The target is the molybdenum cofactor biosynthesis protein small subunit from Neisseriales.

Target sequence: MISILYFGVLKQRLQTEHETIEWPGGNGNDLLKLLRARGEEWNDALAEDKIFRIVINKQISPWSAEIPDGAEVGLLPPVTGG

Starting nanobody, numbered sequentially along its chain: DVQLVESGGGLVQAGGSLRVSCAASGRTSSLLSMGWFRQAPGKEREFVAAINLIIDRIYYADSVKGRFTISRDSAKNTVYLQMNSLKPEDTAVYYCAAELIGPIRRHTEERSYNYWGQGTQVTVSS

Backbone model:
């Protein structure tokens, strides 16, 4: 199991702030691909230009980092305008 | 609407090798993963290997790591299981299974899979 937290506009677009999934194993890029595969709304909300950072167990991580079982994963969108 | 057909089973001596295949047909664009399970006489069906078709990750049961290799040919919608260093304990009916895109689940559990083949017998003699 892993926990996923959706921040900012992602929370609103996906109408969820938190979920727990049975994690088959993989890295941050794998997680994005699996979430995008859920459907058109997920694919659009998590498009490459609409996602900024992954936080694994409270550490900002590269997208290539493995997500261990039991992890807490944060998905952060870009800030607006700057 | 997905059909799975296993082939390649047979009789082989301990220490030998065998390759089984699973051809998927029908609505294969909706598949998330494909995997192999096996059931020996008097035992429950157990996980062997799987491949996630979206992310190309491969998963093995501990009992087969280093001996079995799962691979796929996406042009043919076919998944292969190369079984090396076979032991009598590997004797079982080998089932191909396919998981549809849907809830994200572990690929090691039977309940994750929506379609099953009829199985192919693998017998490893001592």
């Amino acid at each position: 199991m892993i926990s996923i937290l959706y921040f900012g506009v992602l929370k609103q677009r996906l109408q969820t702030e938190h979920e727990t999934i049975e994690w088959p194993g993989g890295n941050g890029n794998d997680l994005l691909k699996l979430l995008r595969a859920r459907g058109e709304e997920w694919n659009d909300a998590l498009a490459e230009d609409k996602i900024f950072r992954i936080v694994i167990n409270k550490q900002i991580s590269p997208w290539s980092a493995e997500i261990p079982d039991g992890a807490e994963v944060g998905l952060l969108p870009p800030v607006t305008g700057g | 609407d997905v059909q799975l057909v296993e082939s390649g089973g047979g009789l082989v001596q301990a220490g030998g090798s065998l390759r089984v295949s699973c051809a998927a047909s029908g609505r294969t664009s909706s598949l998330l993963s494909m995997g192999w399970f096996r059931q020996a006489p008097g035992k429950e069906r157990e996980f062997v290997a799987a491949i996630n078709l979206i992310i190309d990750r491969i998963y093995y049961a501990d009992s087969v790591k280093g001996r079995f290799t799962i691979s796929r040919d996406s042009a043919k919608n076919t998944v292969y299981l190369q079984m090396n260093s076979l032991k009598p304990e590997d004797t079982a009916v080998y089932y191909c299974a396919a998981e549809l895109i849907g809830p994200i689940r572990r690929h090691t559990e039977e309940r994750s899979y929506n379609y099953w083949g009829q199985g192919t017998q693998v017998t490893v003699s001592s």

All structures and binding outcomes here are computed predictions, not measurements.

## Round 1: R57F

Would changing R57F, in the binder's CDR2, give weaker or stronger binding than the starting design?

Result: Much weaker, by prediction. R57 rests against the target's G26 and forms salt bridges with its D30 and E66. Phenylalanine has no charge to offer these acidic residues, which may be why the variant cannot be placed on the target with confidence. The starting sequence remains the working design.

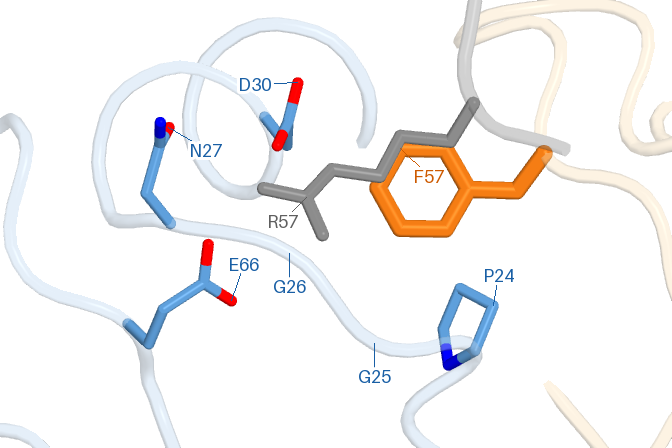
R57F near target residues G26, D30 and E66, with the old side chain gray, the new one orange and the target's residues blue. Each close-up shows one of several predicted models, with close polar atoms joined by dashes; only those that persist from model to model count as bonds in the text.

## Round 2: R57Y

What would you expect from R57Y at the same position?

Result: Expect far weaker binding, again with no reliable model of the complex. Tyrosine adds a hydroxyl that can hydrogen bond, but this is apparently no substitute for a positive charge reaching the target's D30 and E66. R57 stays.

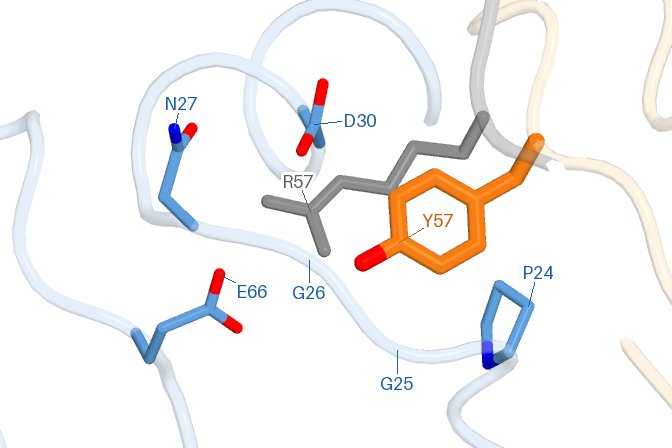
R57Y with target residues G26, D30 and E66.

## Round 3: R106N

What does R106N, in the binder's CDR3, do to affinity for the target?

Result: It lowers the predicted affinity. R106 lies against the target's E22 and forms a salt bridge with its D69. The shorter, neutral asparagine makes only a backbone hydrogen bond to E22, and the binder's Y59 also loses its hydrogen bond to the backbone of target G25. Either loss could contribute, and the change is dropped.

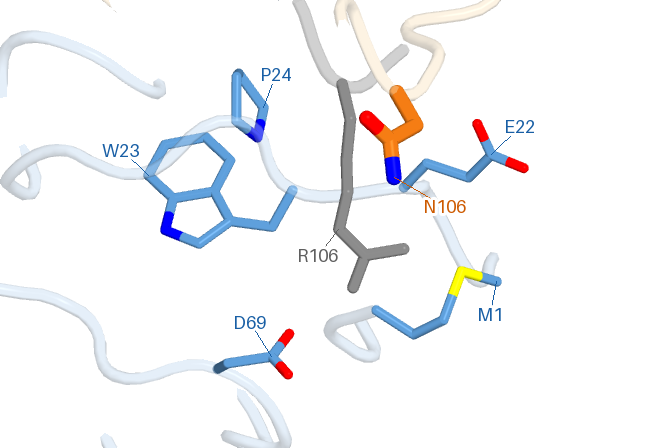
R106N with target residues E22, W23 and D69.

## Round 4: T108D

Does T108D, in CDR3, make this nanobody a weaker binder?

Result: Yes, it is predicted to be much weaker. The binder's T108 has no consistent contact with the target, and the variant's binding position is uncertain, so contacts do not explain this. Added negative charge may be unwelcome when facing an acidic surface, or the loop may change shape. T108 stays.

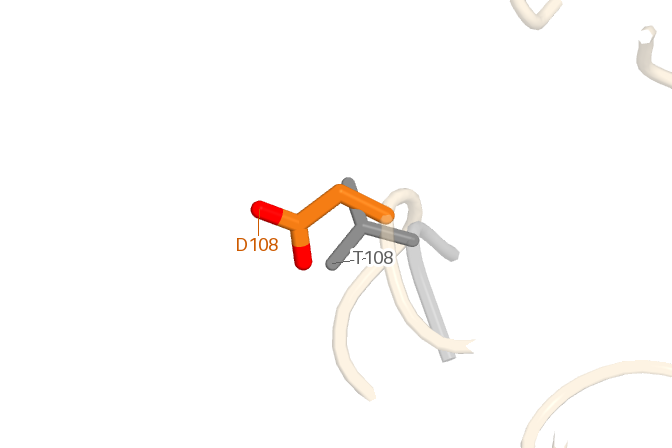
T108D, with no target residue close enough to be drawn.

## Round 5: L32S

Would the L32S variant, changed in CDR1, bind less well than the working design?

Result: No, it is predicted to bind far better. The binder's L32 only grazes L34 on the target's helix, and serine makes no lasting contact at all.

The gains appear elsewhere in the binder: I54 now packs against target A37, R57 reaches target G25, and R106 trades its packing against target E22 for a backbone hydrogen bond to it. Replacing a bulky leucine with a small polar residue may let the neighboring loops settle more snugly. L32S enters the working design.

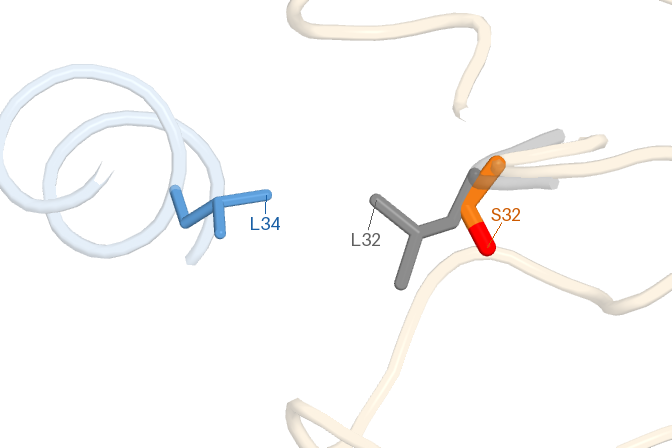
L32S with target residue L34.

## Round 6: R105V

Would the CDR3 change R105V bind weaker than the new working design, or stronger?

Result: Far weaker, the prediction says. The binder's R105 only brushes the target's E22 and P24, yet valine leaves no trustworthy bound arrangement. Such light contact hardly explains the loss, though arginine may help through its charge near E22 or by shaping the loop. R105 stays.

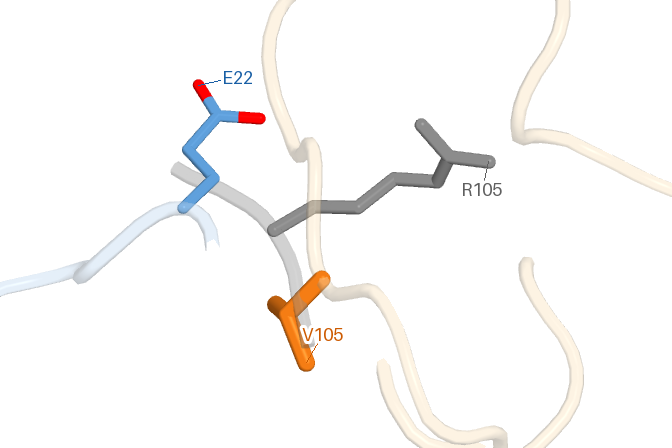
R105V with target residue E22.

## Round 7: R106G

What would you expect if R106G removed this CDR3 side chain altogether?

Result: Expect much weaker binding. In the working design, R106 has its backbone hydrogen bond to target E22, a hydrogen bond to the backbone of W23 and the salt bridge with D69. Glycine just skims E22 and P24.

The binder's I101 and I104 gain packing against target A37 and L35, respectively, but I54 leaves A37, and both R57 and Y59 stop packing against G25. Lost charge and a more flexible loop may together shift the fit. The change is dropped.

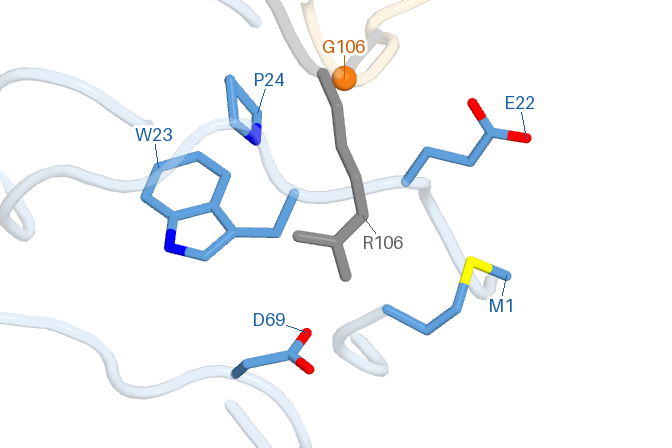
R106G with target residues E22, W23, P24 and D69.

## Round 8: N52D

What does N52D, in CDR2, do to affinity?

Result: It sharply lowers the predicted affinity. The binder's N52 makes only faint contact with the target's L34, and with aspartate no dependable complex emerges. The two side chains are similar in size, so the likelier cause is a negative charge beside a hydrophobic patch, or the loss of an amide that supports the loop. N52 stays.

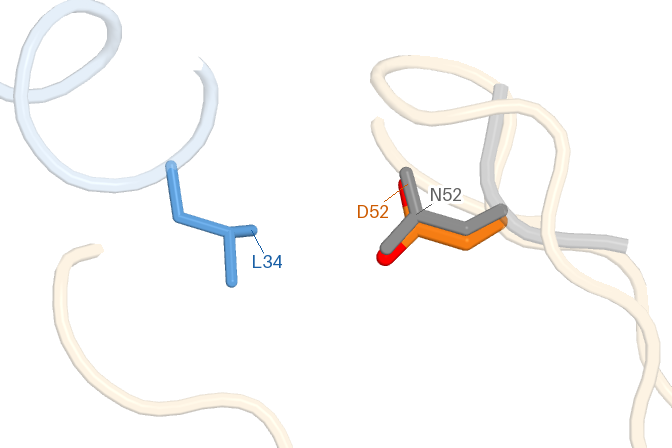
N52D with target residue L34.

## Round 9: R106K

Does R106K, in CDR3, make the working design a weaker binder?

Result: No, predicted binding is about the same. Lysine keeps the backbone hydrogen bond to target E22 but makes neither arginine's bond to W23 nor its salt bridge with D69. Those two contacts therefore seem dispensable, provided a long, positive side chain remains near this acidic patch. With no clear gain, the working design keeps R106.

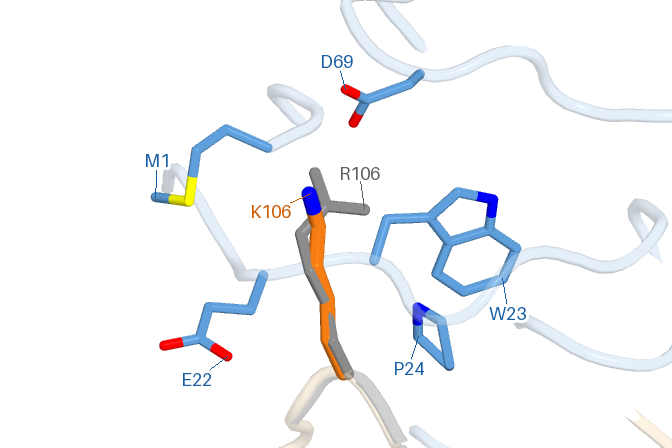
R106K with target residues E22, W23 and D69.

## Round 10: Y59G

Would the Y59G variant, changed in CDR2, bind less well than the working design?

Result: Yes, far less well by prediction. The binder's Y59 lies against P24 and G25 in a target loop and hydrogen bonds to the G25 backbone. Glycine removes both ring and hydroxyl, which plausibly explains why the variant finds no convincing position on the target. Y59 stays.

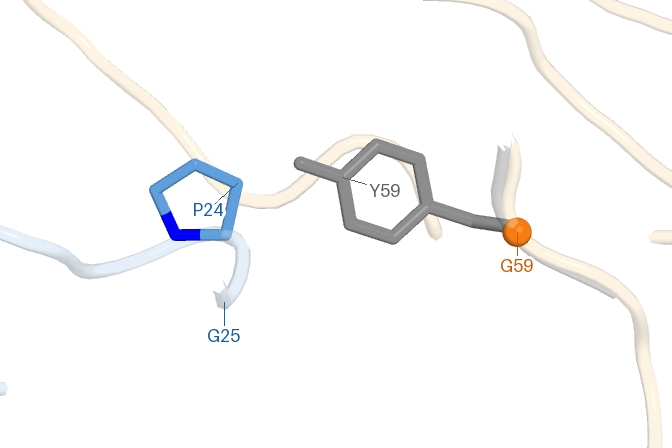
Y59G laid onto the earlier design's pose, with target residues P24 and G25.

## Round 11: R57F

With L32S now in place, would R57F bind weaker than the working design, or stronger?

Result: Much weaker, according to the prediction, and once more the complex is uncertain. Here R57 packs against target G25 as well as G26 and still pairs with D30 and E66. Even the improved design seems unable to spare these salt bridges, so R57 stays.

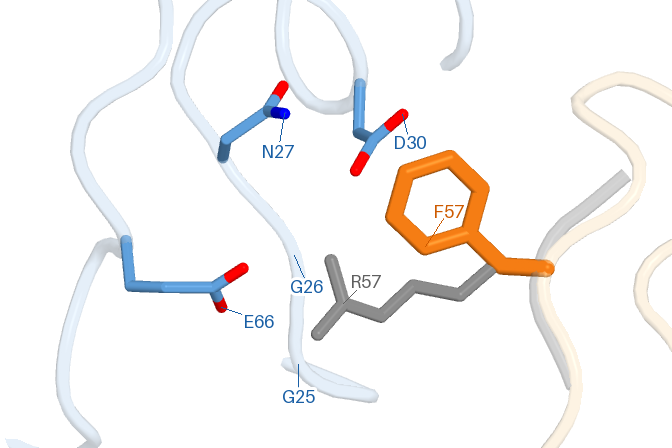
R57F laid onto the earlier design's pose, with target residues G25, G26, D30 and E66.

## Round 12: S29D

What would you expect from S29D in CDR1?

Result: Expect roughly unchanged binding. Neither serine nor aspartate at this binder position keeps contact with the target. A close approach between like charges, binder E109 and target E22, disappears without evident benefit. An added acid can apparently be tolerated here, but the change is not carried forward.

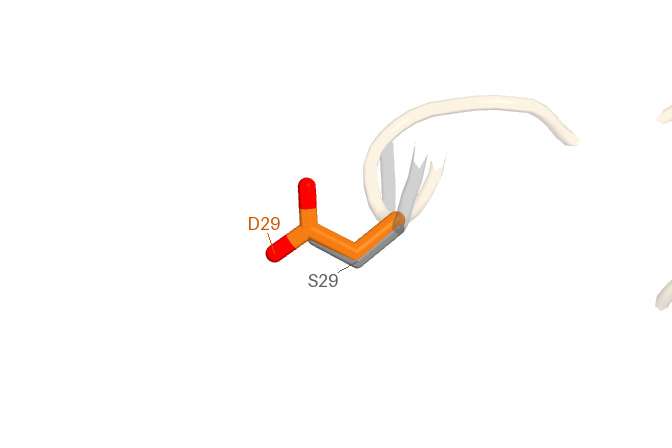
S29D, with no target residue near enough to be drawn.

## Round 13: Y59L

What does Y59L, in CDR2, do to affinity?

Result: It greatly lowers the predicted affinity. Leucine keeps neither tyrosine's packing against target P24 and G25 nor its backbone-directed hydrogen bond. The binder's R105 gains packing against target E22, but this does not compensate. Hydrophobic bulk alone seems insufficient where a flat ring with a polar tip fits, and Y59 stays.

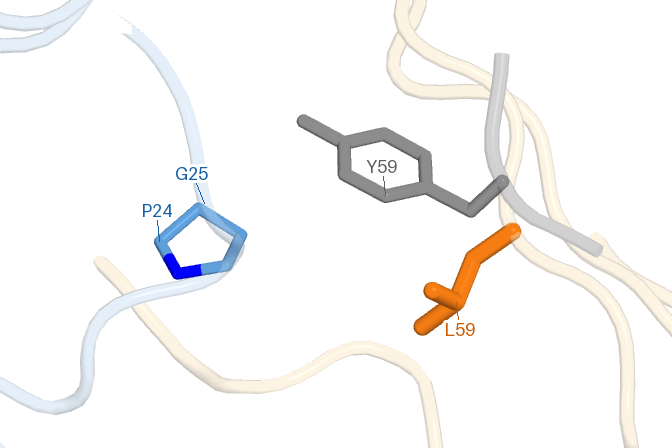
Y59L with target residues P24 and G25.

## Round 14: I55L

Does I55L, in CDR2, make the nanobody a weaker binder?

Result: Yes, much weaker in the prediction. Both side chains pack against D30, K33 and L34 on the target's helix, so the differences lie elsewhere. The binder's R57 and Y59 lose their packing against target G25, and R106 swaps its backbone hydrogen bond to target E22 for packing.

Isoleucine branches closer to the backbone than leucine, and that shape may set how the rest of the binder sits. I55 stays.

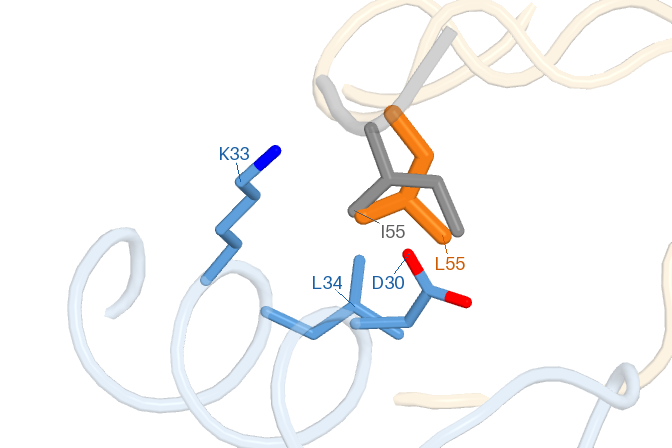
I55L with target residues D30, K33 and L34.

## Round 15: R106S

Would the R106S variant, changed in CDR3, bind less well than the working design?

Result: Yes, it is predicted to bind less well. Serine retains the backbone hydrogen bond to target E22 and loses the links to W23 and D69. Binder E109 also no longer sits close to E22. Lysine gives up the same two links at no evident cost, so the missing charge or length is the likelier explanation. R106 stays.

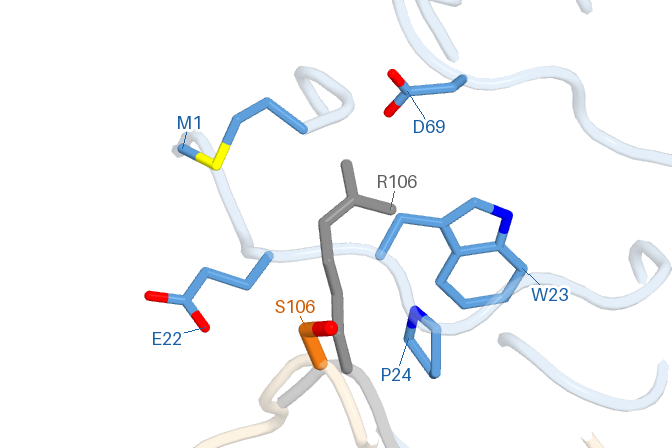
R106S with target residues E22, W23 and D69.

## Round 16: I101L

Would the CDR3 change I101L bind weaker than the working design, or stronger?

Result: Stronger, by prediction. Isoleucine and leucine both make only glancing contact with the target's A37. Further along the loop, however, the binder's R105 now packs against target E22 and forms a salt bridge with it. Leucine's different branching may adjust CDR3 enough to bring these opposite charges together. I101L joins L32S in the working design.

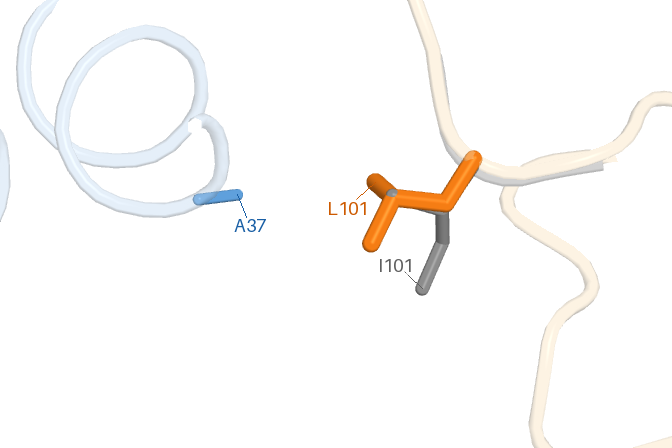
I101L with target residue A37.

## Round 17: R105Y

What would you expect if R105Y were applied to CDR3 of this working design?

Result: Expect far weaker binding. R105 now has both packing and a salt bridge with target E22, and the tyrosine variant cannot be positioned reliably. Neither a large neutral residue nor the smaller valine replaces arginine, which suggests that positive charge matters here. R105 stays.

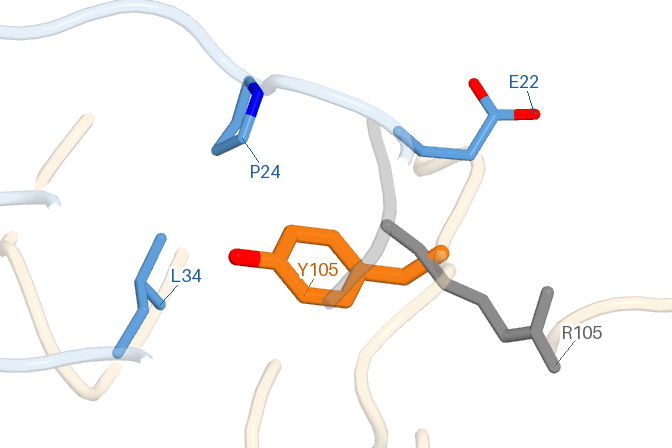
R105Y with target residues E22, P24 and L34.

## Round 18: Y59Q

What does Y59Q, in CDR2, do to affinity?

Result: It lowers the predicted affinity substantially. Glutamine could in principle hydrogen bond, but it only grazes target P24 and loses tyrosine's contacts with G25. The binder's R57 also stops packing against G25. Taken with glycine and leucine, this suggests the site needs tyrosine's combination of reach, flat surface and hydroxyl. Y59 stays.

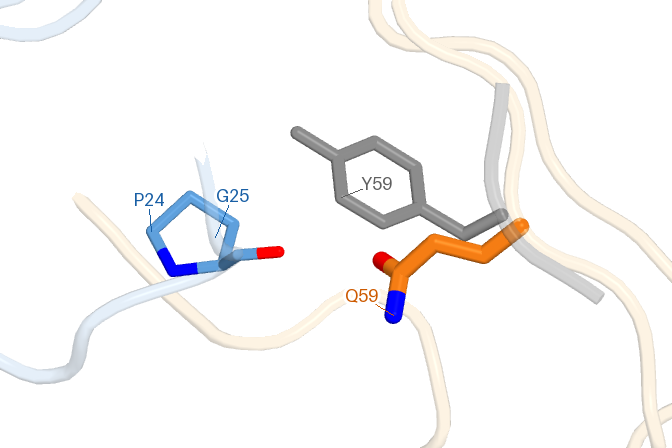
Y59Q with target residues P24 and G25.

## Round 19: L101G

Does L101G, in CDR3, make the working design a weaker binder?

Result: Yes, it is predicted to be far weaker. The slight contact with target A37 vanishes, and the binder's R105 loses both its packing and its salt bridge with target E22. This supports the idea that the side chain at 101 helps hold CDR3 in shape. L101 stays.

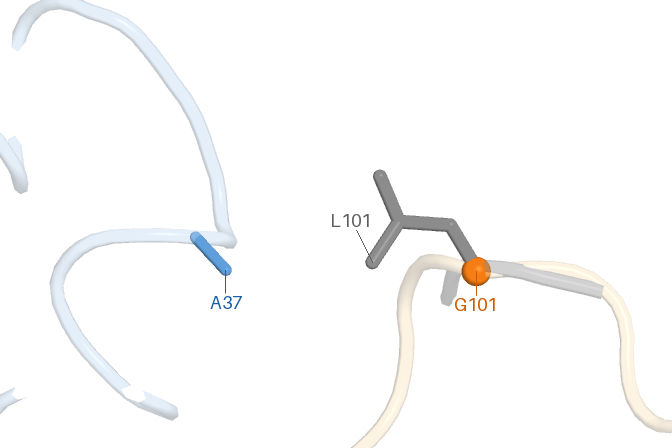
L101G with target residue A37.

## What the target wants

The best design overall carries L32S and I101L. It has a confidently modelled interface and is predicted to bind far better than the starting nanobody.

Final sequence: DVQLVESGGGLVQAGGSLRVSCAASGRTSSLSSMGWFRQAPGKEREFVAAINLIIDRIYYADSVKGRFTISRDSAKNTVYLQMNSLKPEDTAVYYCAAELLGPIRRHTEERSYNYWGQGTQVTVSS

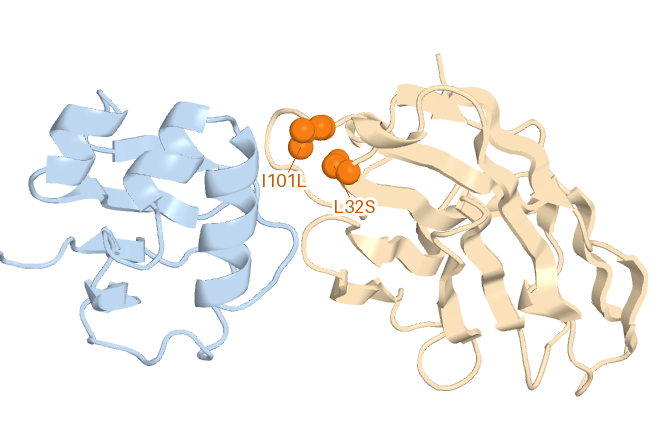
The final complex, with the target pale blue, the binder pale orange and the side chains that differ from the start as orange spheres.

The predictions favor positive side chains facing the target's acidic residues: binder R57 toward D30 and E66, R105 toward E22, and arginine or lysine at 106 near D69. They also favor tyrosine at 59, lying on the target's P24 and G25 and hydrogen bonding to the backbone there.

Hydrophobic packing completes the interface. The binder's I54 and I55 sit on the target helix around K33 and L34, with isoleucine preferred to leucine at 55. Binder I104 contacts target I21, P24 and L34, and H107 also rests on P24, though positions 54, 104 and 107 go untested.

Both favored changes, a small serine at 32 and leucine at 101, have little or no direct contact and seem to work by improving how other residues fit. The predictions argue against neutral replacements at 57, 105 and 106, against glycine, leucine or glutamine at 59, against glycine at 101, and against aspartate at 52 or 108.